The starting design was a 117-residue nanobody (VHH), modelled against a helical patch of D-fructose-6-phosphate amidotransferase from Chloroflexota. All structures and binding effects here were computed rather than measured, and may be mistaken.

Target sequence, possibly a single domain of the enzyme: MSAYVVANVSINDPESYKSYSSQVPDTIAMYGGKFLVRGGGSKVLEGEWEPARTVIIEFPDMDSLNNWYYSKEYQAIIGIRETAATSNVFVVEGV

Starting nanobody: EVQLVESGGGLVQPGGSLRLSCAASGGTSSDYWSGWFRQAPGKEREFVAAIETITGYAAYADSVKGRFTISADNSKNTAYLQMNSLKPEDTAVYYCAKRYTPGKFDWGQGTLVTVSS

The two are predicted to dock like this:
Amino acid sequence: MSAYVVANVSINDPESYKSYSSQVPDTIAMYGGKFLVRGGGSKVLEGEWEPARTVIIEFPDMDSLNNWYYSKEYQAIIGIRETAATSNVFVVEGV
Amino acid sequence: EVQLVESGGGLVQPGGSLRLSCAASGGTSSDYWSGWFRQAPGKEREFVAAIETITGYAAYADSVKGRFTISADNSKNTAYLQMNSLKPEDTAVYYCAKRYTPGKFDWGQGTLVTVSS
Repeated sequence: MSAYVVANVSINDPESYKSYSSQVPDTIAMYGGKFLVRGGGSKVLEGEWEPARTVIIEFPDMDSLNNWYYSKEYQAIIGIRETAATSNVFVVEGV
Repeated sequence: EVQLVESGGGLVQPGGSLRLSCAASGGTSSDYWSGWFRQAPGKEREFVAAIETITGYAAYADSVKGRFTISADNSKNTAYLQMNSLKPEDTAVYYCAKRYTPGKFDWGQGTLVTVSS
């Protein structure tokens, strides 16, 4: 059962964020992840909330996702995102 | 400089229980999360459990759900892993890990857990 990271990111410091964004693909690949959505255009169909930059990453399962998120590789760069952007990040199981 | 010290490992029979502790010494900073990983002989280190400092949210590997419980005592900078219904496949060196501040991530030295009849 696939697992997904869903993130909404409001970038405050674009230069610092580029440093994070350029490094993250290698970290997710190590654990079998792939981007499904990486800042593509978005449109609200219903509701009042406006999405910021949206990222969706697919992993083979929740174990792979947890191994990535808590890995030394990802944790070495997560601080850059946390200082360069305001983010809401959550995980969800697929069907 | 922060040092992580694991304790509570040992030899236990299948079905038994152990409680691991991970104490941080040498200073303190804001924790982001505390967690446990394990490495069996000849295998790669794998995620076991983590607890987020602010929310108290805990994540578990599928292989330990329902048997292991992670908790934290933030006043003592200590994380605990309660391991129940232990199986031989849980045999491994268990490593504590903590994230303190942006960019700071440390591992402990490890404590051996052997589950054998």

Numbering is sequential along each chain and follows no antibody scheme. Target Y70 lay against the binder's W33 (CDR1), A50 (CDR2) and framework F37 and F47, and formed a hydrogen bond with binder E52 (CDR2). W33 also packed against and hydrogen-bonded to target Q75, while F47 contacted target N66 and N67. In CDR3, R99 rested on target I78 and formed a salt bridge with target E82, and F105 lay against target K72 and Q75. Framework D62 made a backbone hydrogen bond to target D63, despite their like charges.

The starting nanobody served as the first working design. All mutations were made in the binder.

Variant 1, E52->D, made the predicted interaction far weaker than the working design's. Glutamate had hydrogen-bonded to target Y70, and the variant could not be placed reliably. Aspartate keeps the charge but is one methylene shorter, so it may have lacked the reach.

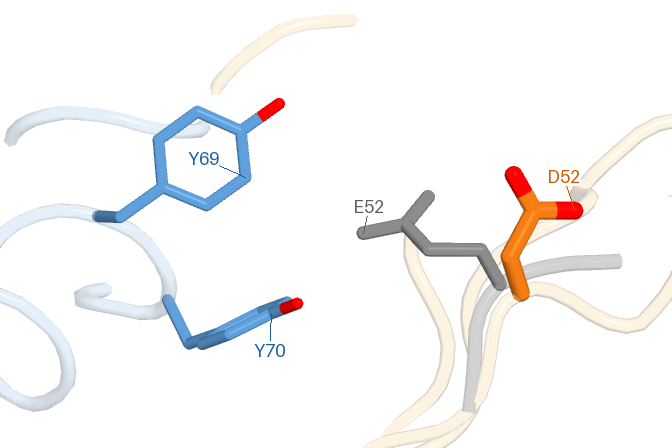
E52->D laid onto the working design's pose, with the old side chain gray, the new one orange, and target Y69 and Y70 blue. Throughout, dashed lines are the polar contacts of just the one model drawn; only those that persist from model to model count as bonds in the text.

The short version for variant 2, W33->H: likely much worse binding. Tryptophan had spanned target Y70 and Q75, whereas histidine gave no dependable binding geometry. Its smaller, more polar ring was perhaps a poor substitute for that broad packing surface.

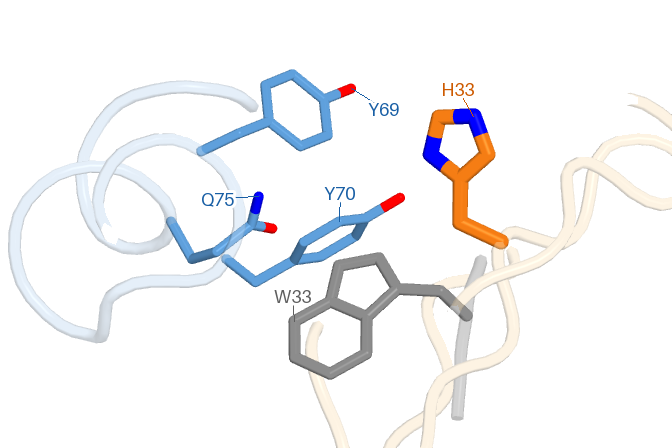
W33->H beside target Y69, Y70 and Q75.

In variant 3, Y32->H, A50->L, R99->V and F105->Y presumably made the binder far inferior to the working design. The new contacts were uncertain. Valine could not preserve the salt bridge to target E82, and leucine may have crowded target Y70 where alanine had fitted, but no single mutation could be blamed.

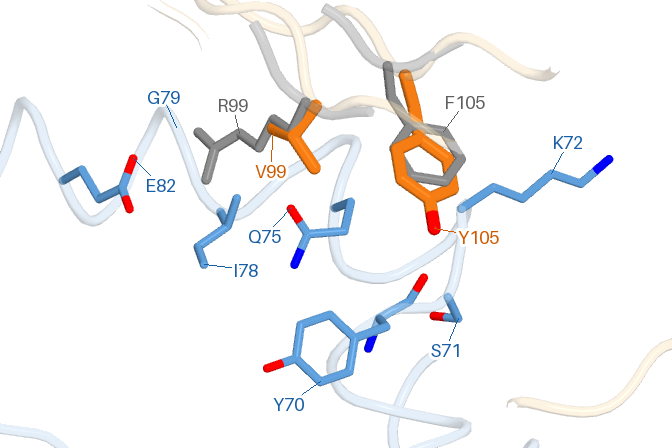
R99->V and F105->Y overlaid on the working design's pose, near target K72, Q75, I78 and E82.

Variant 4, with Y32->R, W33->F, E52->R and F105->M, was set against the working design, and its computed binding was far inferior. No trustworthy complex emerged. Phenylalanine lacks the ring NH with which tryptophan could bond to target Q75, and arginine put a longer, oppositely charged side chain in place of E52 beside target Y70. Either could have contributed.

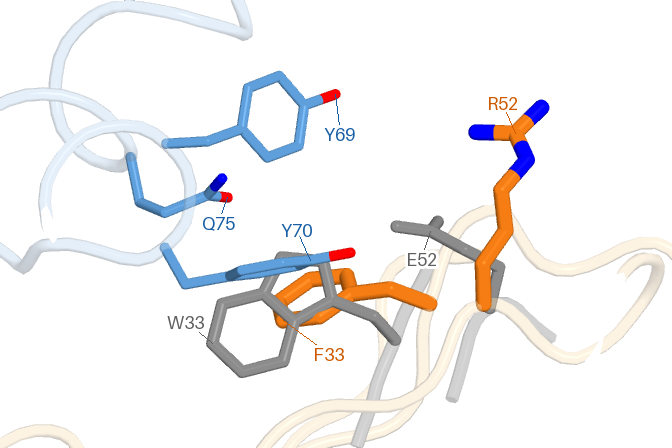
W33->F and E52->R with target Y69, Y70 and Q75.

Variant 5, bearing A50->K, was predicted to stick to the target far worse than the working design. Alanine's methyl group had sat directly against target Y70. The lysine's placement was unresolved, but a long, charged side chain probably fitted poorly in that space.

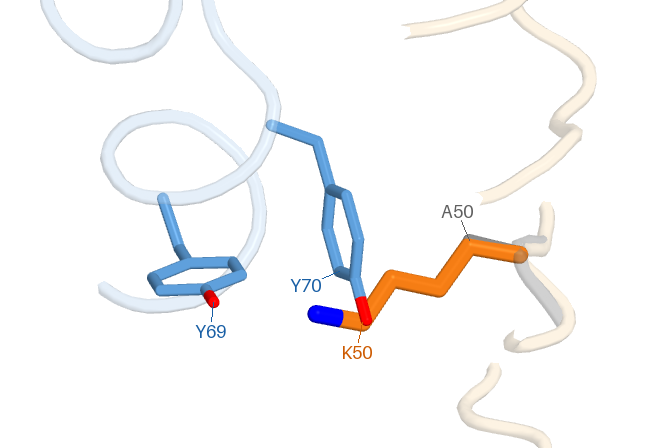
A50->K superimposed on the working design's pose, beside target Y69 and Y70.

Relative to the working design, E52->Y in variant 6 made the modelled interaction weaker. The pose was uncertain, so nothing showed whether tyrosine could replace glutamate's hydrogen bond to target Y70. Together with the larger loss for aspartate, this suggested that the position needed both a carboxylate and sufficient reach.

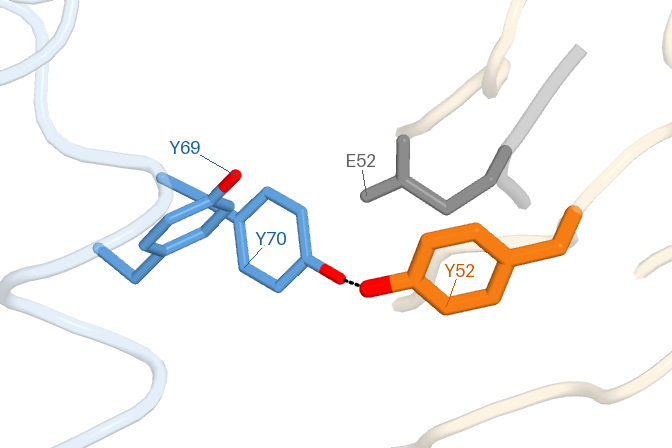
E52->Y next to target Y69 and Y70.

For variant 7, Y32->W, the verdict was likely worse binding. This CDR1 tyrosine had only grazed target E82, and the tryptophan variant had no reliable placement. So marginal a contact did not explain the loss.

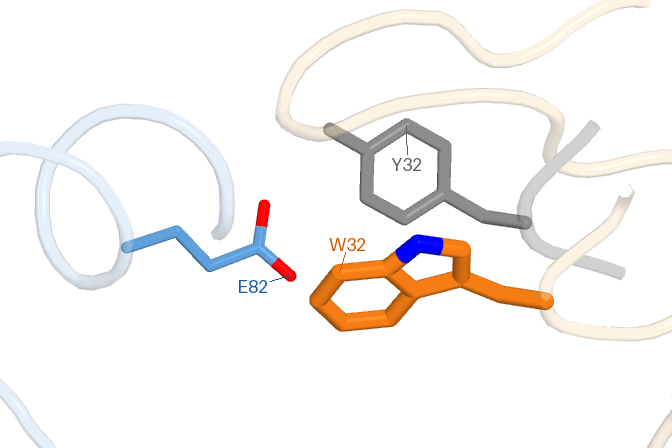
Y32->W near target E82.

Variant 8 combined P102->G and F105->L, which presumably left the binder inferior to the working design. In CDR3, proline had just brushed target G79, and phenylalanine had covered target K72 and Q75. The new contacts could not be assigned, though a looser loop or a smaller packing surface might have been responsible.

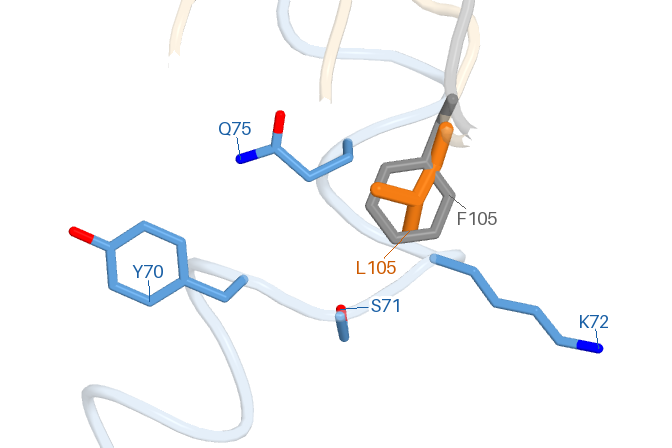
F105->L laid onto the working design's pose, with target Y70, S71, K72 and Q75.

When variant 9, with T101->R and F105->L, was compared with the working design, its predicted binding was inferior. T101 in CDR3 had made no lasting target contact, and the variant's orientation was unclear. The leucine shared with variant 8 was a possible cause, but neither variant isolated it.

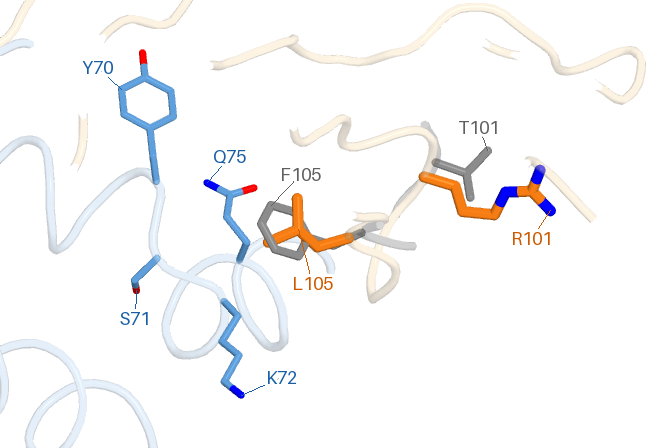
F105->L and T101->R overlaid on the working design's pose, with target Y70, S71, K72 and Q75.

With R99->I and F105->W, variant 10 was expected to hold the target far less well than the working design. It settled into no convincing pose. Isoleucine could offer target I78 a nonpolar surface but had no charge for target E82, while tryptophan added bulk near target K72 and Q75. Their effects could not be separated.

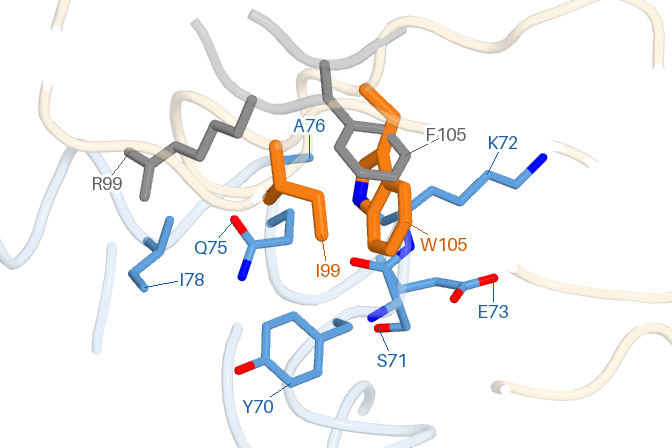
R99->I and F105->W superimposed on the working design's pose, near target K72, Q75 and I78.

In variant 11, W33->F and R99->G made the computed interaction far weaker than the working design's. The original residues had together covered target Y70, Q75, I78 and E82. The new arrangement was uncertain, but shrinking one side chain and deleting the other plausibly cost both packing and polar contacts.

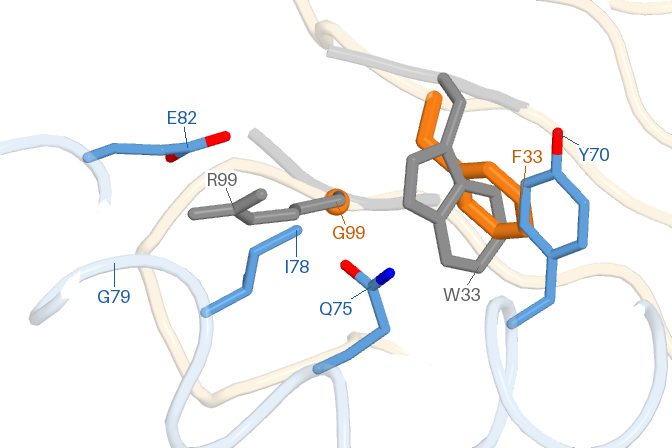
W33->F and R99->G laid onto the working design's pose, with target Y70, Q75, I78 and E82.

The short version for variant 12, Y32->N with R99->L: likely far worse binding. Both original residues had faced target E82, tyrosine only glancingly and arginine through a salt bridge. No reliable model of the new contacts emerged, but losing the charge pair seemed the likelier cause.

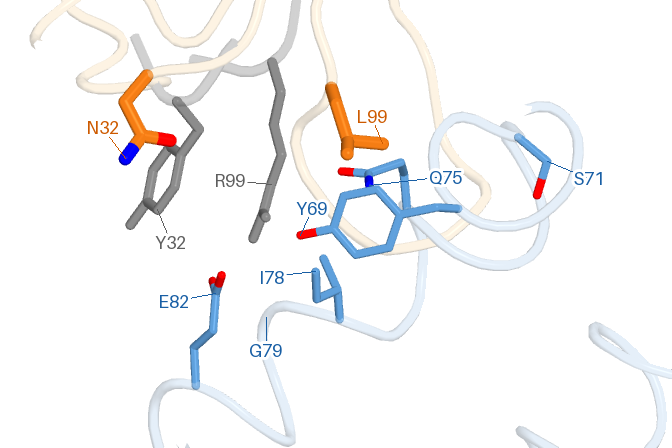
R99->L and Y32->N overlaid on the working design's pose, near target Q75, I78 and E82.

In variant 13, Y32->R, W33->M, P102->G and F105->L presumably made the binder superior to the working design. R32 formed a salt bridge with target E82, and the G102 backbone hydrogen-bonded to the same residue. Glycine offers flexibility and a backbone NH that proline lacks. M33 kept the packing against target Y70 and Q75 without tryptophan's hydrogen bond, and L105 still lay against target K72 and Q75.

Contacts also shifted elsewhere. Binder E52 and A59 gained packing against target Y70, and binder Y57 gained a hydrogen bond to target N66. Binder F37 lost its contact with target Y70, and F47 lost its packing against target N66 and its backbone bond to target N67.

P102->G and F105->L had fared worse as a pair, and Y32->R had been part of an unfavorable set, so the benefit apparently depended on the combination. All four mutations entered the working design.

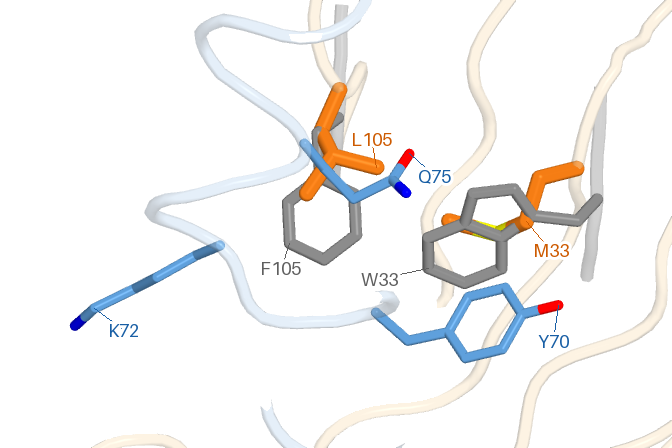
F105->L and W33->M with target Y70, K72 and Q75.

Variant 14, with Y100->S and T101->R, was set against the new working design, and its predicted binding was superior. Binder position 100 only skimmed target E82 with either side chain. T101 had by now come to rest against E82, and arginine kept that packing while adding a hydrogen bond to the E82 backbone. Its longer reach may have explained the gain, though the serine's part was not isolated. Both mutations were carried forward.

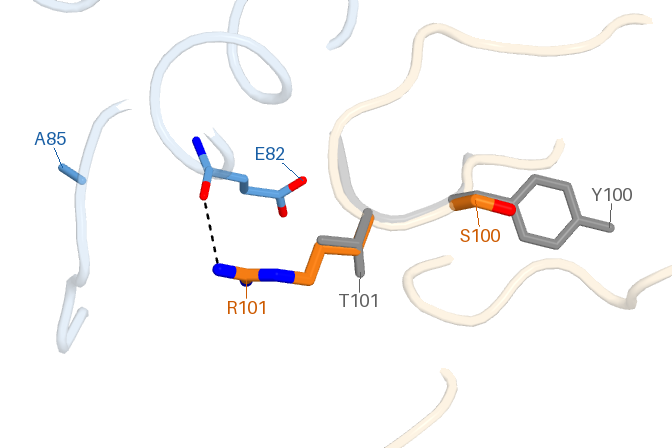
T101->R and Y100->S near target E82 and A85.

Variant 15, bearing Y57->W, R99->N, R101->K and G103->Y, was predicted to stick far worse than the working design. It could not be positioned with confidence. Y57 had contacted target N66 and Y70, R99 had engaged target Q75, I78 and E82, and R101 had bonded to the E82 backbone. Asparagine could not keep the salt bridge, and tyrosine may have crowded the spot where G103 lightly touched target Q75 and G79. None of these mutations was kept.

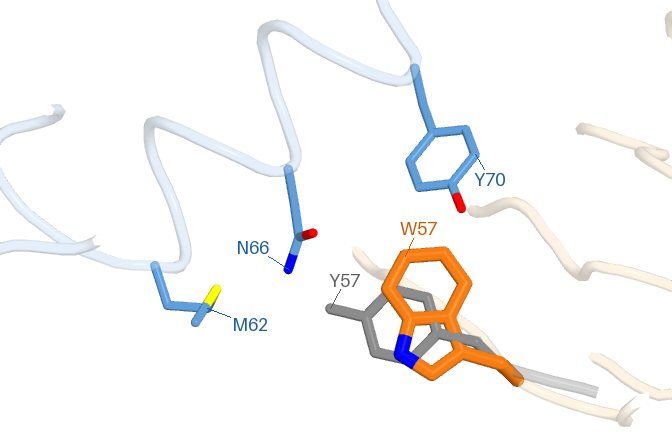
Y57->W superimposed on the working design's pose, with target M62, N66 and Y70.

Relative to the working design, A58->T in variant 16 made the modelled interaction stronger. Neither residue at this CDR2 position touched the target consistently, but neighboring Y57 gained packing against target V91. The β-branched threonine may have adjusted the local backbone, although direct contacts did not explain the gain. T58 joined the working design.

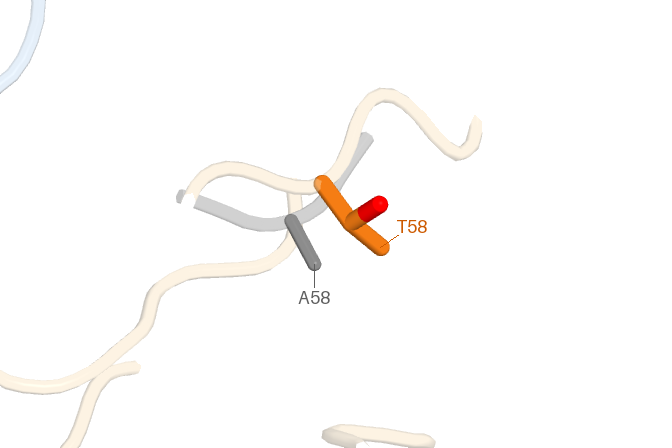
A58->T, with no target residue close enough to be drawn.

For variant 17, T55->S with Y57->S, the verdict was likely better binding than the working design's. Position 55 in CDR2 had no persistent target contact before or after. S57 gave up tyrosine's hydrogen bond to target N66 and its packing against target Y70 and V91. Binder R32 also lost its salt bridge to target E82, and binder A59 its packing against target N66. These losses did not account for the improvement. Both mutations were kept.

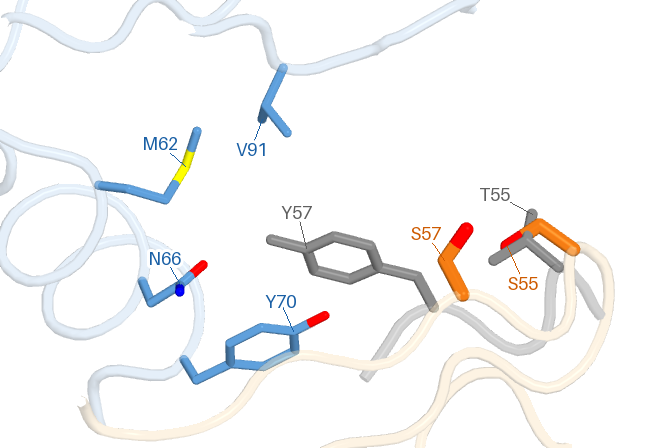
Y57->S and T55->S with target M62, N66, Y70 and V91.

Variant 17 was the best design overall, with a confidently modelled interface and far better predicted binding than the start. It carried Y32->R, W33->M, T55->S, Y57->S, A58->T, Y100->S, T101->R, P102->G and F105->L.

Final nanobody: EVQLVESGGGLVQPGGSLRLSCAASGGTSSDRMSGWFRQAPGKEREFVAAIETISGSTAYADSVKGRFTISADNSKNTAYLQMNSLKPEDTAVYYCAKRSRGGKLDWGQGTLVTVSS

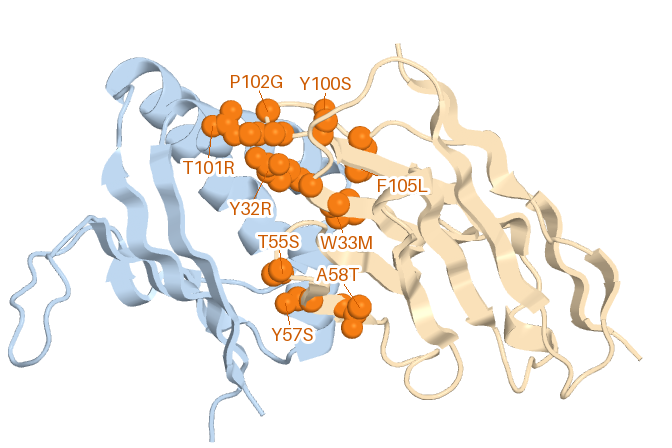
The whole final complex, with the target pale blue, the binder pale orange and the side chains that differ from the start as orange spheres.

The predictions favored a binder that enclosed target Y70 and offered polar partners to target E82. In the final model, Y70 was surrounded by the binder's nonpolar M33, aromatic F37 and F47, and small A50 and A59, with E52 supplying a hydrogen bond. Target E82 received a salt bridge from binder R99, a hydrogen bond to its backbone from R101, and another from the backbone of G102. Between these sites, binder M33, R99 and L105 met target Q75. Binder K104 against target A76 and binder D62 against target D63 completed the interface. Threonine at binder position 58 and the serines at 55 and 57 were also favored, without steady contacts of their own.

On the binder, the predictions argued against aspartate or tyrosine at 52, lysine at 50, histidine at 33 and tryptophan at 32. Every variant that replaced R99 was predicted to bind far worse, though each carried other mutations too. G102 and L105 were favored together with R32 and M33 but not as a pair alone, so those four were best treated as a set.